A nanobody against the N-terminal domain of an ATP synthase delta/epsilon subunit

The target was a protein from Actinomycetaceae that contains the N-terminal domain of the delta/epsilon subunit of the ATP synthase F1 complex. The binder was a nanobody (VHH) of 119 residues.

Target sequence: MALQVSIVSRQAELFRGEATHVAIPTVTGSLGILPGRQPLLAAMQAGTVDLTLVGGGTRSIDVDEGFASVDEDEVTIVVDRQIGDQSE

Starting nanobody: EVQLVESGGGLVQPGGSLRLSCAASGRTEDLKFMGWFRQAPGQEREFVALIMLSSGVTDYSDSAKGRFTISRDNAKNTVYLQMNSLKPEDTGVYFCAAFRIVRARYTYWGQGTQVTVSS

In silico complex, binder last:
């Protein structure tokens, strides 16, 4: 079983791939996501998204504040890290 | 581009209720979440509630749990915040937000609606 993960910022895709585990930095601490999890929507604080990749290995992505959703093994993480000249 | 229009704010006594609405227009098909944030004078904008538009799954701040309910009407591209048991500390400008997964821009804000809870 694998999670389909997308991590995006205001202007760019930071990650797209498959993982066996994703840890996200919620306001109450790190929250682990495994395949088969019921739908989840969470507010994230600044911190590190840690991925355990399909095929082995790990990936860590530093993020500012954001939100995460999990539905049907699809993990979507939206963060407010600015890249390029886009403004809010 | 997406435009958000809030309505439903006002003056209410402690213990009262208000229902906020946020209508989204424009290119709304890529929106993933919608929700509410609020800002009291002299404070940073704080999270209140979010809803995932595809599944209806919600998340609430600790201050909103048990008193506020976010809901959606996808046919109208509108989300609602039902606020019950209002307290003076709920006073502030309530902003609607919408989030999409696209390269150019993924966060949209409304202009805000004032909620005042005072006797």
């Amino acid at each position: 079983m694998a999670l389909q993960v997308s991590i995006v910022s205001r202007q760019a895709e930071l990650f797209r791939g498959e993982a066996t585990h994703v840890a996200i930095p919620t306001v109450t601490g790190s929250l682990g996501i495994l395949p088969g999890r019921q739908p989840l929507l969470a507010a994230m604080q600044a911190g590190t998204v840690d991925l355990t990749l399909v095929g082995g290995g790990t990936r860590s992505i530093d993020v500012d504040e954001g939100f995460a959703s999990v539905d049907e093994d699809e993990v979507t993480i939206v963060v407010d890290r600015q890249i390029g000249d886009q403004s809010e | 581009e997406v435009q958000l229009v809030e309505s439903g704010g006002g003056l209410v006594q402690p213990g009262g209720s208000l229902r906020l609405s946020c209508a989204a227009s424009g290119r709304t098909e890529d929106l993933k979440f919608m929700g509410w944030f609020r800002q009291a004078p002299g404070q940073e904008r704080e999270f209140v509630a979010l809803i995932m538009l595809s599944s209806g799954v919600t998340d609430y701040s600790d201050s909103a749990k048990g008193r506020f309910t976010i809901s959606r009407d996808n046919a109208k591209n509108t989300v609602y915040l039902q606020m019950n048991s209002l307290k003076p500390e709920d006073t502030g400008v309530y902003f609607c937000a919408a989030f999409r997964i696209v390269r150019a821009r993924y966060t949209y804000w409304g202009q805000g609606t004032q909620v005042t809870v005072s006797s």

The site lay mostly on the target's strands, where V8, L40, L41, A42, A43, F67, V70 and V78 offered nonpolar surface beside the polar R16, S69, D71 and T76. Loops added S9, R10, Q11, A12, E13 and P39.

All structures and outcomes here were computed, so every statement about binding is a prediction and not a measurement. Each round mutated the template, meaning the best design up to then, and was compared with it. Mutations always refer to the nanobody, and residues are numbered sequentially along each chain rather than by an antibody scheme. The starting nanobody could not be placed reliably on the target.

Round 1. L50->Y/R105->L put a phenol ring in CDR2 and removed a positive charge from CDR3. With the template's position uncertain, neither old residue had known partners. The variant ranked worse and was dropped. It had no reliable placement either, so no contact could account for the difference.

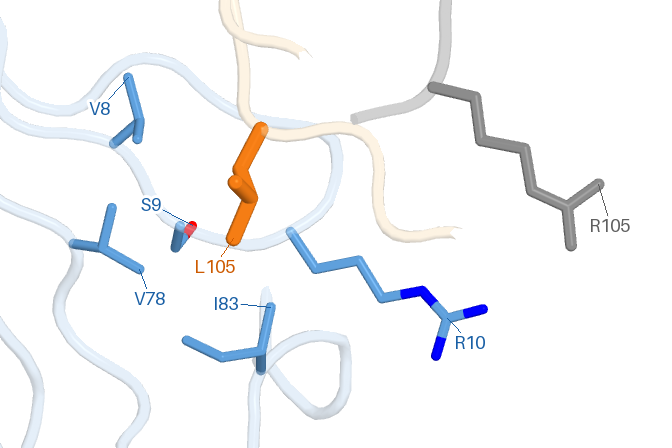
R105->L near target S9, R10 and V78, with the old binder laid onto the new pose; in close-ups the old side chain is gray, the new one orange and the target's residues blue. Throughout, dashed lines are the polar contacts of just the one model drawn; a bond that most other predictions lack is treated as absent in the text.

Round 2. A104->P/Y106->R changed two CDR3 residues, both without assignable contacts. The pair was predicted to impair binding. Proline restricts a loop's backbone and arginine replaces an aromatic ring with a flexible cation, but the complex remained too uncertain to show whether either mattered.

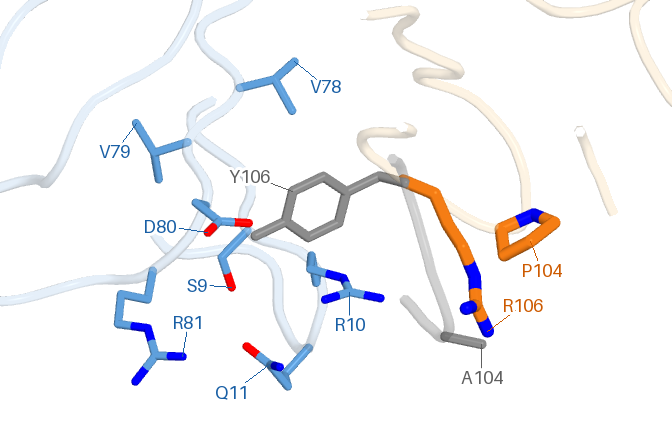
A104->P/Y106->R with target S9, R10, Q11 and V78 to R81.

Round 3. L50->F/I51->F made two adjacent CDR2 residues aromatic; what they had touched was unknown. This design ranked below the template. No dependable interface emerged, and the added hydrophobic bulk was not kept.

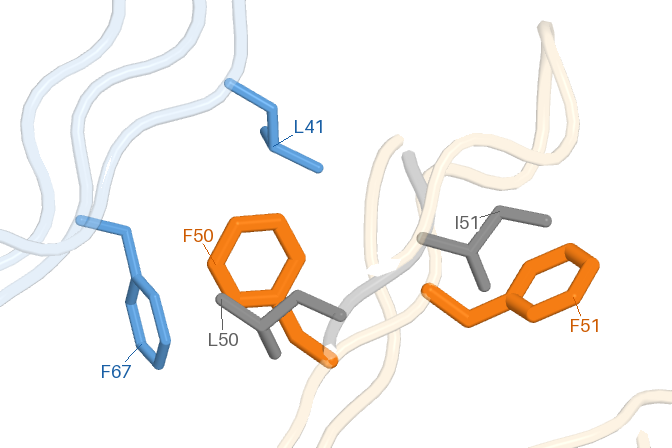
L50->F/I51->F beside target L41 and F67.

Round 4. L50->V/Y106->T substituted smaller, beta-branched side chains in CDR2 and CDR3, again at positions with no established partners. The result was probably worse, though the comparison left some doubt. The variant found no settled position from which to read a cause, and the template stayed.

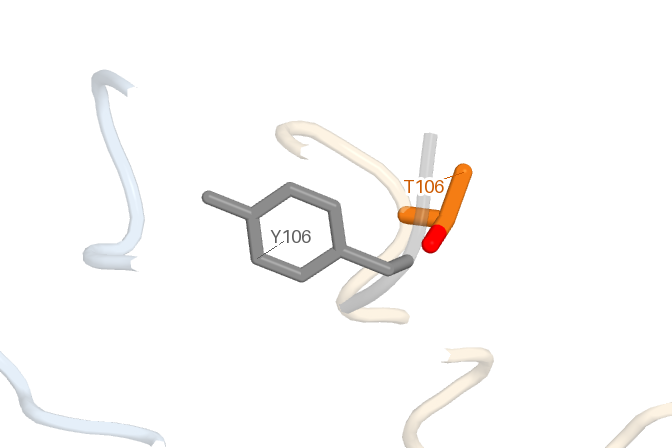
Y106->T, with the old binder laid onto the new pose and no target residue close enough to be drawn.

Round 5. I101->M/A104->V exchanged nonpolar side chains in CDR3, where the original contacts were undefined. The ranking was essentially unchanged. M101 only grazed target E74 and T76, and V104 held no consistent contact, which suggested that neither offered much grip. Neither was carried forward.

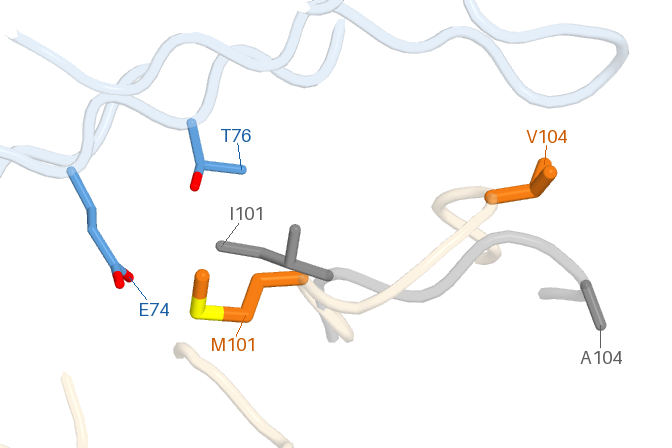
I101->M/A104->V near target E74 and T76, with the old binder laid onto the new pose.

Round 6. F99->K/Y106->H replaced two CDR3 aromatics of unknown role with more polar residues. Predicted binding suffered, and the modelled complex was too unsettled to explain why. Arginine, threonine and histidine at 106 had now each appeared in a rejected design, though always beside a second mutation.

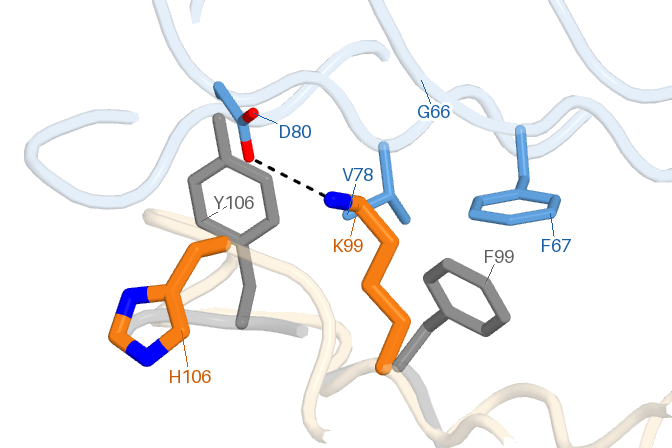
F99->K/Y106->H near target F67, V78 and D80, with the old binder laid onto the new pose.

Round 7. F33->H/F99->M changed a phenylalanine in CDR1 and another in CDR3, neither with identifiable partners. The design ranked worse and was set aside. It too lacked a trustworthy placement, leaving the effects of the imidazole and the thioether unresolved.

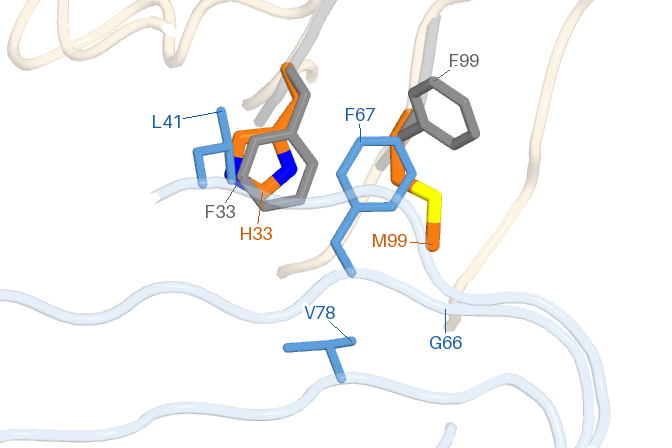
F33->H/F99->M near target L41, F67 and V78, with the old binder laid onto the new pose.

Round 8. L50->F/S54->K added a ring and a positive charge to CDR2, at positions whose contacts could not be assigned. These mutations were predicted to impair binding, with no reliable interface to show the reason. Tyrosine, phenylalanine and valine at 50 had all accompanied worse or probably worse rankings, which hinted at a preference for leucine without isolating one.

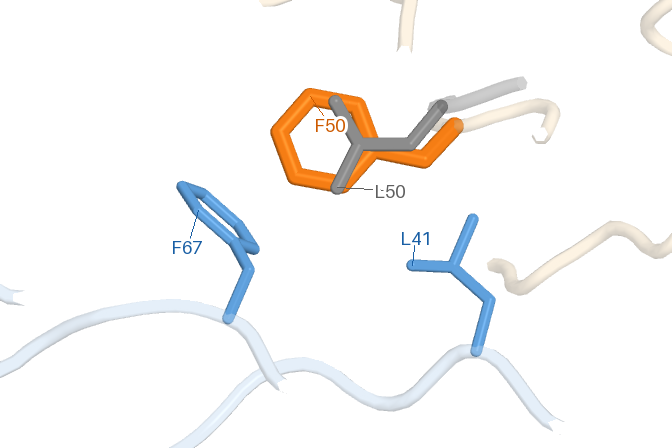
L50->F with target L41 and F67.

Round 9. M52->R/A104->I introduced a cation in CDR2 and a larger aliphatic group in CDR3; the old residues had no defined contacts. The variant ranked better and became the template. R52 hydrogen-bonded to target S69 and lay against target D71, forming a salt bridge with it, while I104 rested on target R10 and A12. A polar anchor on the strands and a nonpolar one on the loop plausibly fixed the nanobody's orientation, although their shares could not be separated.

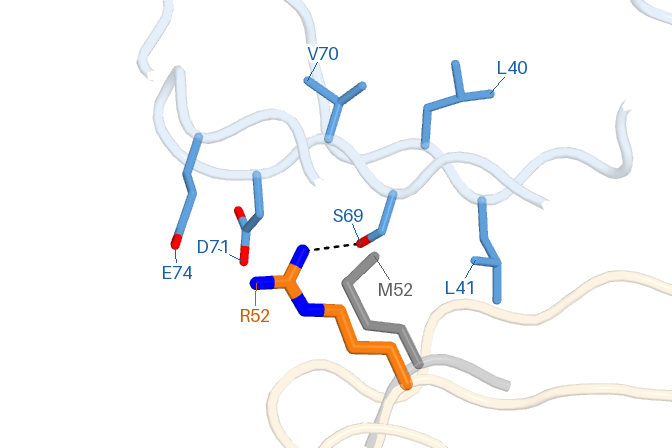
M52->R among target L40, L41, S69, V70 and D71.

Round 10. D59->W/I101->L altered CDR2 and CDR3. D59 had lain against target L41 and A42 and hydrogen-bonded to the backbone of target A43, and I101 had covered target V8 and V78. The design ranked far worse, and its placement became uncertain. Tryptophan probably could not reproduce a short carboxylate's hydrogen bond in that space, though leucine's different branching may also have cost something.

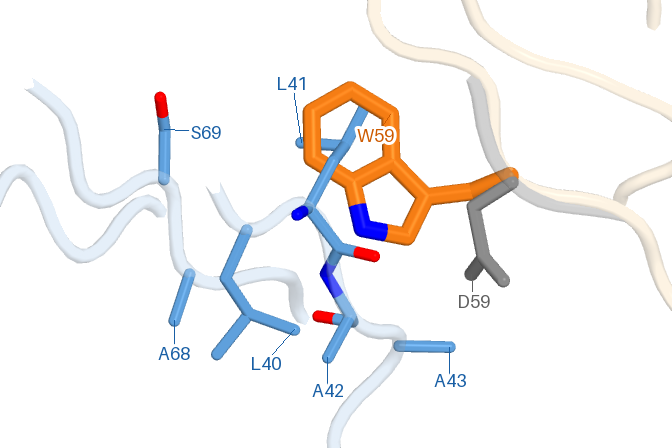
D59->W near target L41, A42 and A43, with the variant laid onto the earlier design's pose.

Round 11. F33->K/I104->P replaced a ring that sat on target L41, F67 and S69, and the isoleucine that met target R10 and A12. A large loss in predicted binding followed, with no dependable complex remaining. Lysine may have brought an unpaired charge onto a largely nonpolar patch, and proline may have distorted CDR3. Either could have been enough.

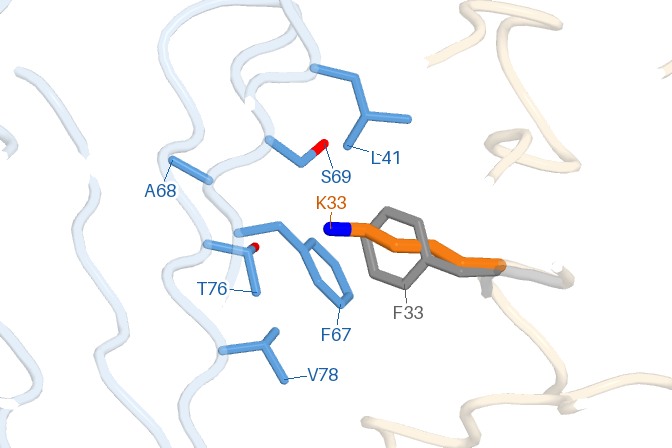
F33->K near target L41, F67 and S69, with the variant laid onto the earlier design's pose.

Round 12. F33->G/D59->E removed the side chain facing target L41, F67 and S69, and lengthened the acid that bonded to the backbone of target A43. This variant fell far below the template and could no longer be positioned with confidence. Glycine presumably left a gap over the patch. Glutamate kept the charge but may have overshot the backbone partner, a possibility that the double mutation could not confirm.

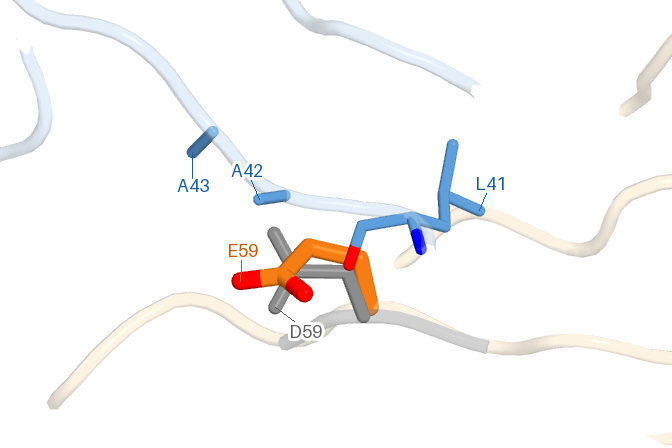
D59->E near target L41, A42 and A43, with the variant laid onto the earlier design's pose.

Round 13. I51->L/R105->K made two conservative exchanges. I51 had only brushed target L41. R105 had shared a backbone-to-backbone hydrogen bond with target S9, leaned on target S9, R10 and V78, and formed a salt bridge with target D80. The design ranked about level, so the template stayed. L51 remained marginal, and K105 kept the backbone bond, the V78 contact and the salt bridge. Framework F47 also reached target A43. Retaining the main interactions probably explained the neutral result.

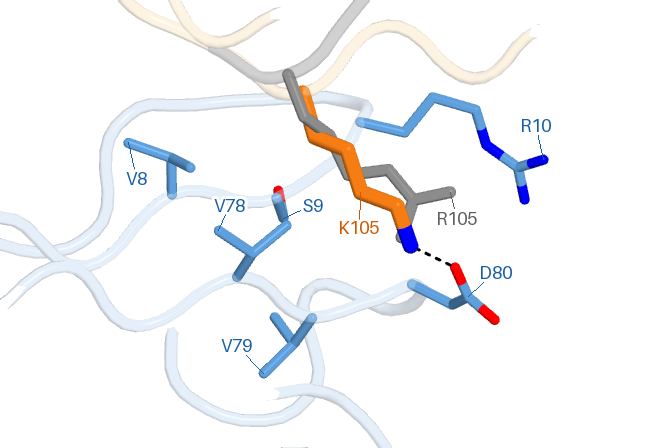
R105->K with target S9, R10, V78 and D80.

Round 14. F33->H/F99->Y gave polar groups to two aromatic positions. F33 had covered target L41, F67 and S69, whereas F99 had made no lasting target contact. The pair was predicted to improve binding, and both mutations entered the template. H33 gave up L41 but stayed against F67 and S69 and gained a hydrogen bond to the latter, and Y99 now met F67. Elsewhere, binder F47 touched target A43, and binder R105 gained contact with target V79 while losing its salt bridge to D80. Histidine seemed to suit a spot where an aromatic ring adjoined a hydroxyl. Yet it had ranked worse with M99 in round 7, so any benefit probably depended on Y99 or on the mutations of round 9.

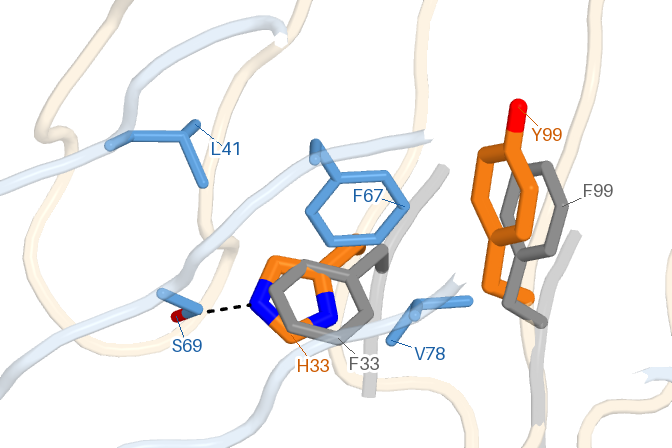
F33->H/F99->Y with target L41, F67, S69 and V78.

Round 15. R52->S/Y99->W shortened one side chain and enlarged another. In this template R52 hydrogen-bonded to target S69 and the backbone of target V70 and lay along target D71, while Y99 leaned on target F67. The variant ranked far worse, losing its well-defined placement. Serine was probably too short to reach arginine's partners, and the larger indole may have crowded the area around F67.

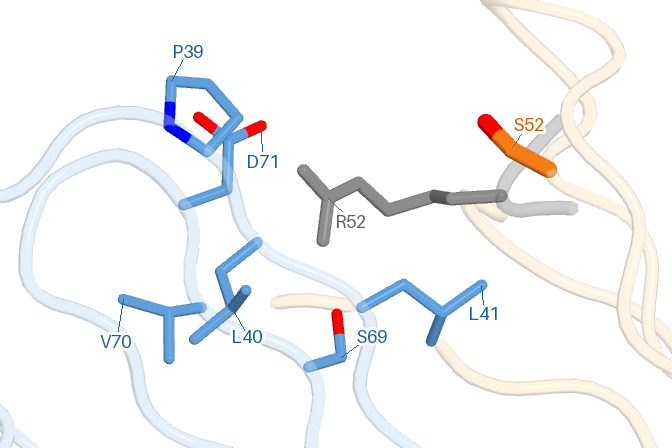
R52->S with target L40, S69, V70 and D71.

Round 16. D59->R/I104->T reversed the charge beside target L41, A42 and A43, and put a small polar residue where isoleucine had met target R10 and A12. Predicted binding dropped sharply, and no reliable complex was found. An arginine side chain cannot accept a hydrogen bond as aspartate can, and threonine offers less nonpolar surface. Tryptophan, glutamate and arginine at 59 had all accompanied large losses, consistent with a need for a short acceptor, although none was tested alone.

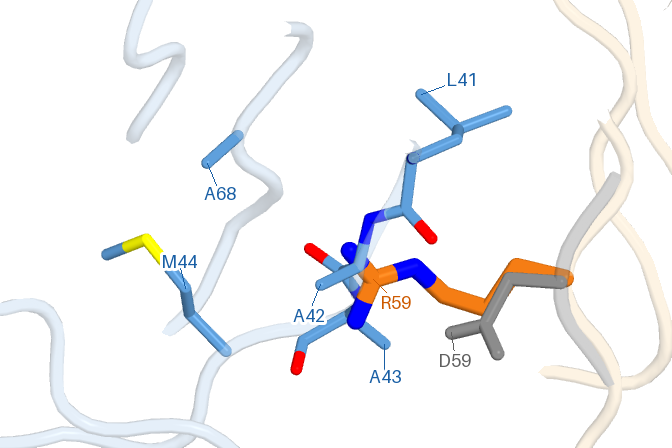
D59->R near target L41, A42 and A43, with the variant laid onto the earlier design's pose.

Round 17. H33->S/Y99->Q removed both rings that touched target F67, including the one hydrogen-bonded to target S69. The design ranked far worse and had no convincing position on the target. Both replacements could still form hydrogen bonds, so the likelier deficit was the broad, flat surface that the rings had presented to F67.

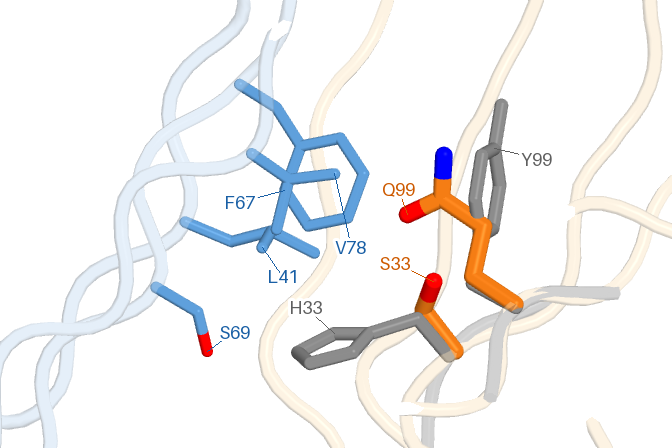
H33->S/Y99->Q near target F67 and S69, with the variant laid onto the earlier design's pose.

Round 18. T58->S/R105->V trimmed a residue in CDR2 and another in CDR3. T58 had scarcely reached target L41. R105 had contacted target S9, R10, V78 and V79, with hydrogen bonds to the backbones of S9 and V79. This variant ranked better and became the template. S58 stayed peripheral, and V105 lost V79 but kept the backbone bond to S9 and the contacts with S9, R10 and V78. No new contact explained the gain. Valine favors an extended backbone and removed a positive charge near R10, either of which may have helped, but a contribution from S58 could not be excluded. Leucine at 105 had ranked worse in round 1, though with Y50 and on a different template.

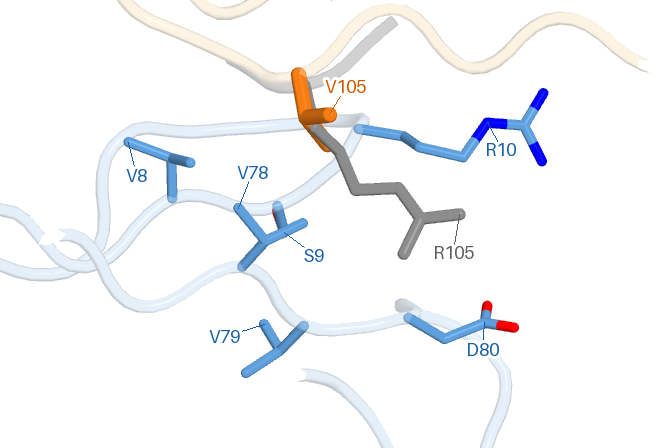
R105->V with target S9, R10, V78 and V79.

Round 19. I101->V/T107->E shortened the CDR3 residue that now lay on target T76 and V78, and made an acid of one that had just skimmed target R10. No clear change in binding was predicted, and neither mutation was kept. V101 touched target V8 and T76, while E107 lay against R10 and formed a salt bridge with it. Competition from water may have made that ion pair worth little, or the lost V78 contact may have offset it.

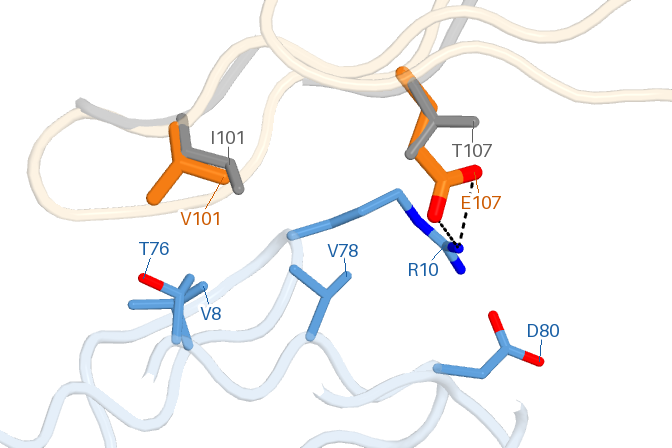
I101->V/T107->E with target V8, R10, T76 and V78.

The best design came from round 18 and carried F33->H/M52->R/T58->S/F99->Y/A104->I/R105->V. It ranked far better than the starting nanobody, and its predicted interface was moderately confident.

Final nanobody: EVQLVESGGGLVQPGGSLRLSCAASGRTEDLKHMGWFRQAPGQEREFVALIRLSSGVSDYSDSAKGRFTISRDNAKNTVYLQMNSLKPEDTGVYFCAAYRIVRIVYTYWGQGTQVTVSS

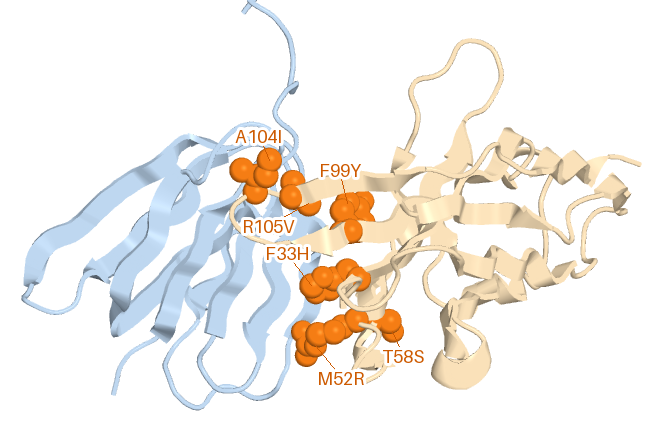
The final complex, with the target pale blue, the binder pale orange and the side chains that differ from the start as orange spheres.

On the target's strands, the predictions favored nonpolar cover combined with well-placed hydrogen bonds. Target F67 was met by rings at binder positions 33 and 99, with H33 also bonding to target S69. Binder 52 called for a long donor: in the final model, arginine reached target S69 and the backbones of L40 and V70, without its earlier salt bridge to D71. Binder 59 appeared to need a short acceptor, aspartate, for the backbone of target A43. Around these, binder L50 covered target L41 and F67, V57 met target L40 and L41, and framework F47 touched target A43.

For the rest of CDR3, the predictions favored branched aliphatic residues: I101 on target T76 and V78, I104 on target R10 and A12, and V105 on target S9, R10 and V78, with its backbone bonded to that of S9. They weighed against removing the rings at 33 and 99, tryptophan at 99, a short side chain at 52, longer ones at 59, proline or threonine at 104, and replacing L50 or Y106. Since mutations always came in pairs, each of these preferences remained an inference. Salt bridges to target D80 or R10 brought no evident advantage, and shape and hydrogen-bond geometry seemed to count for more than added charge.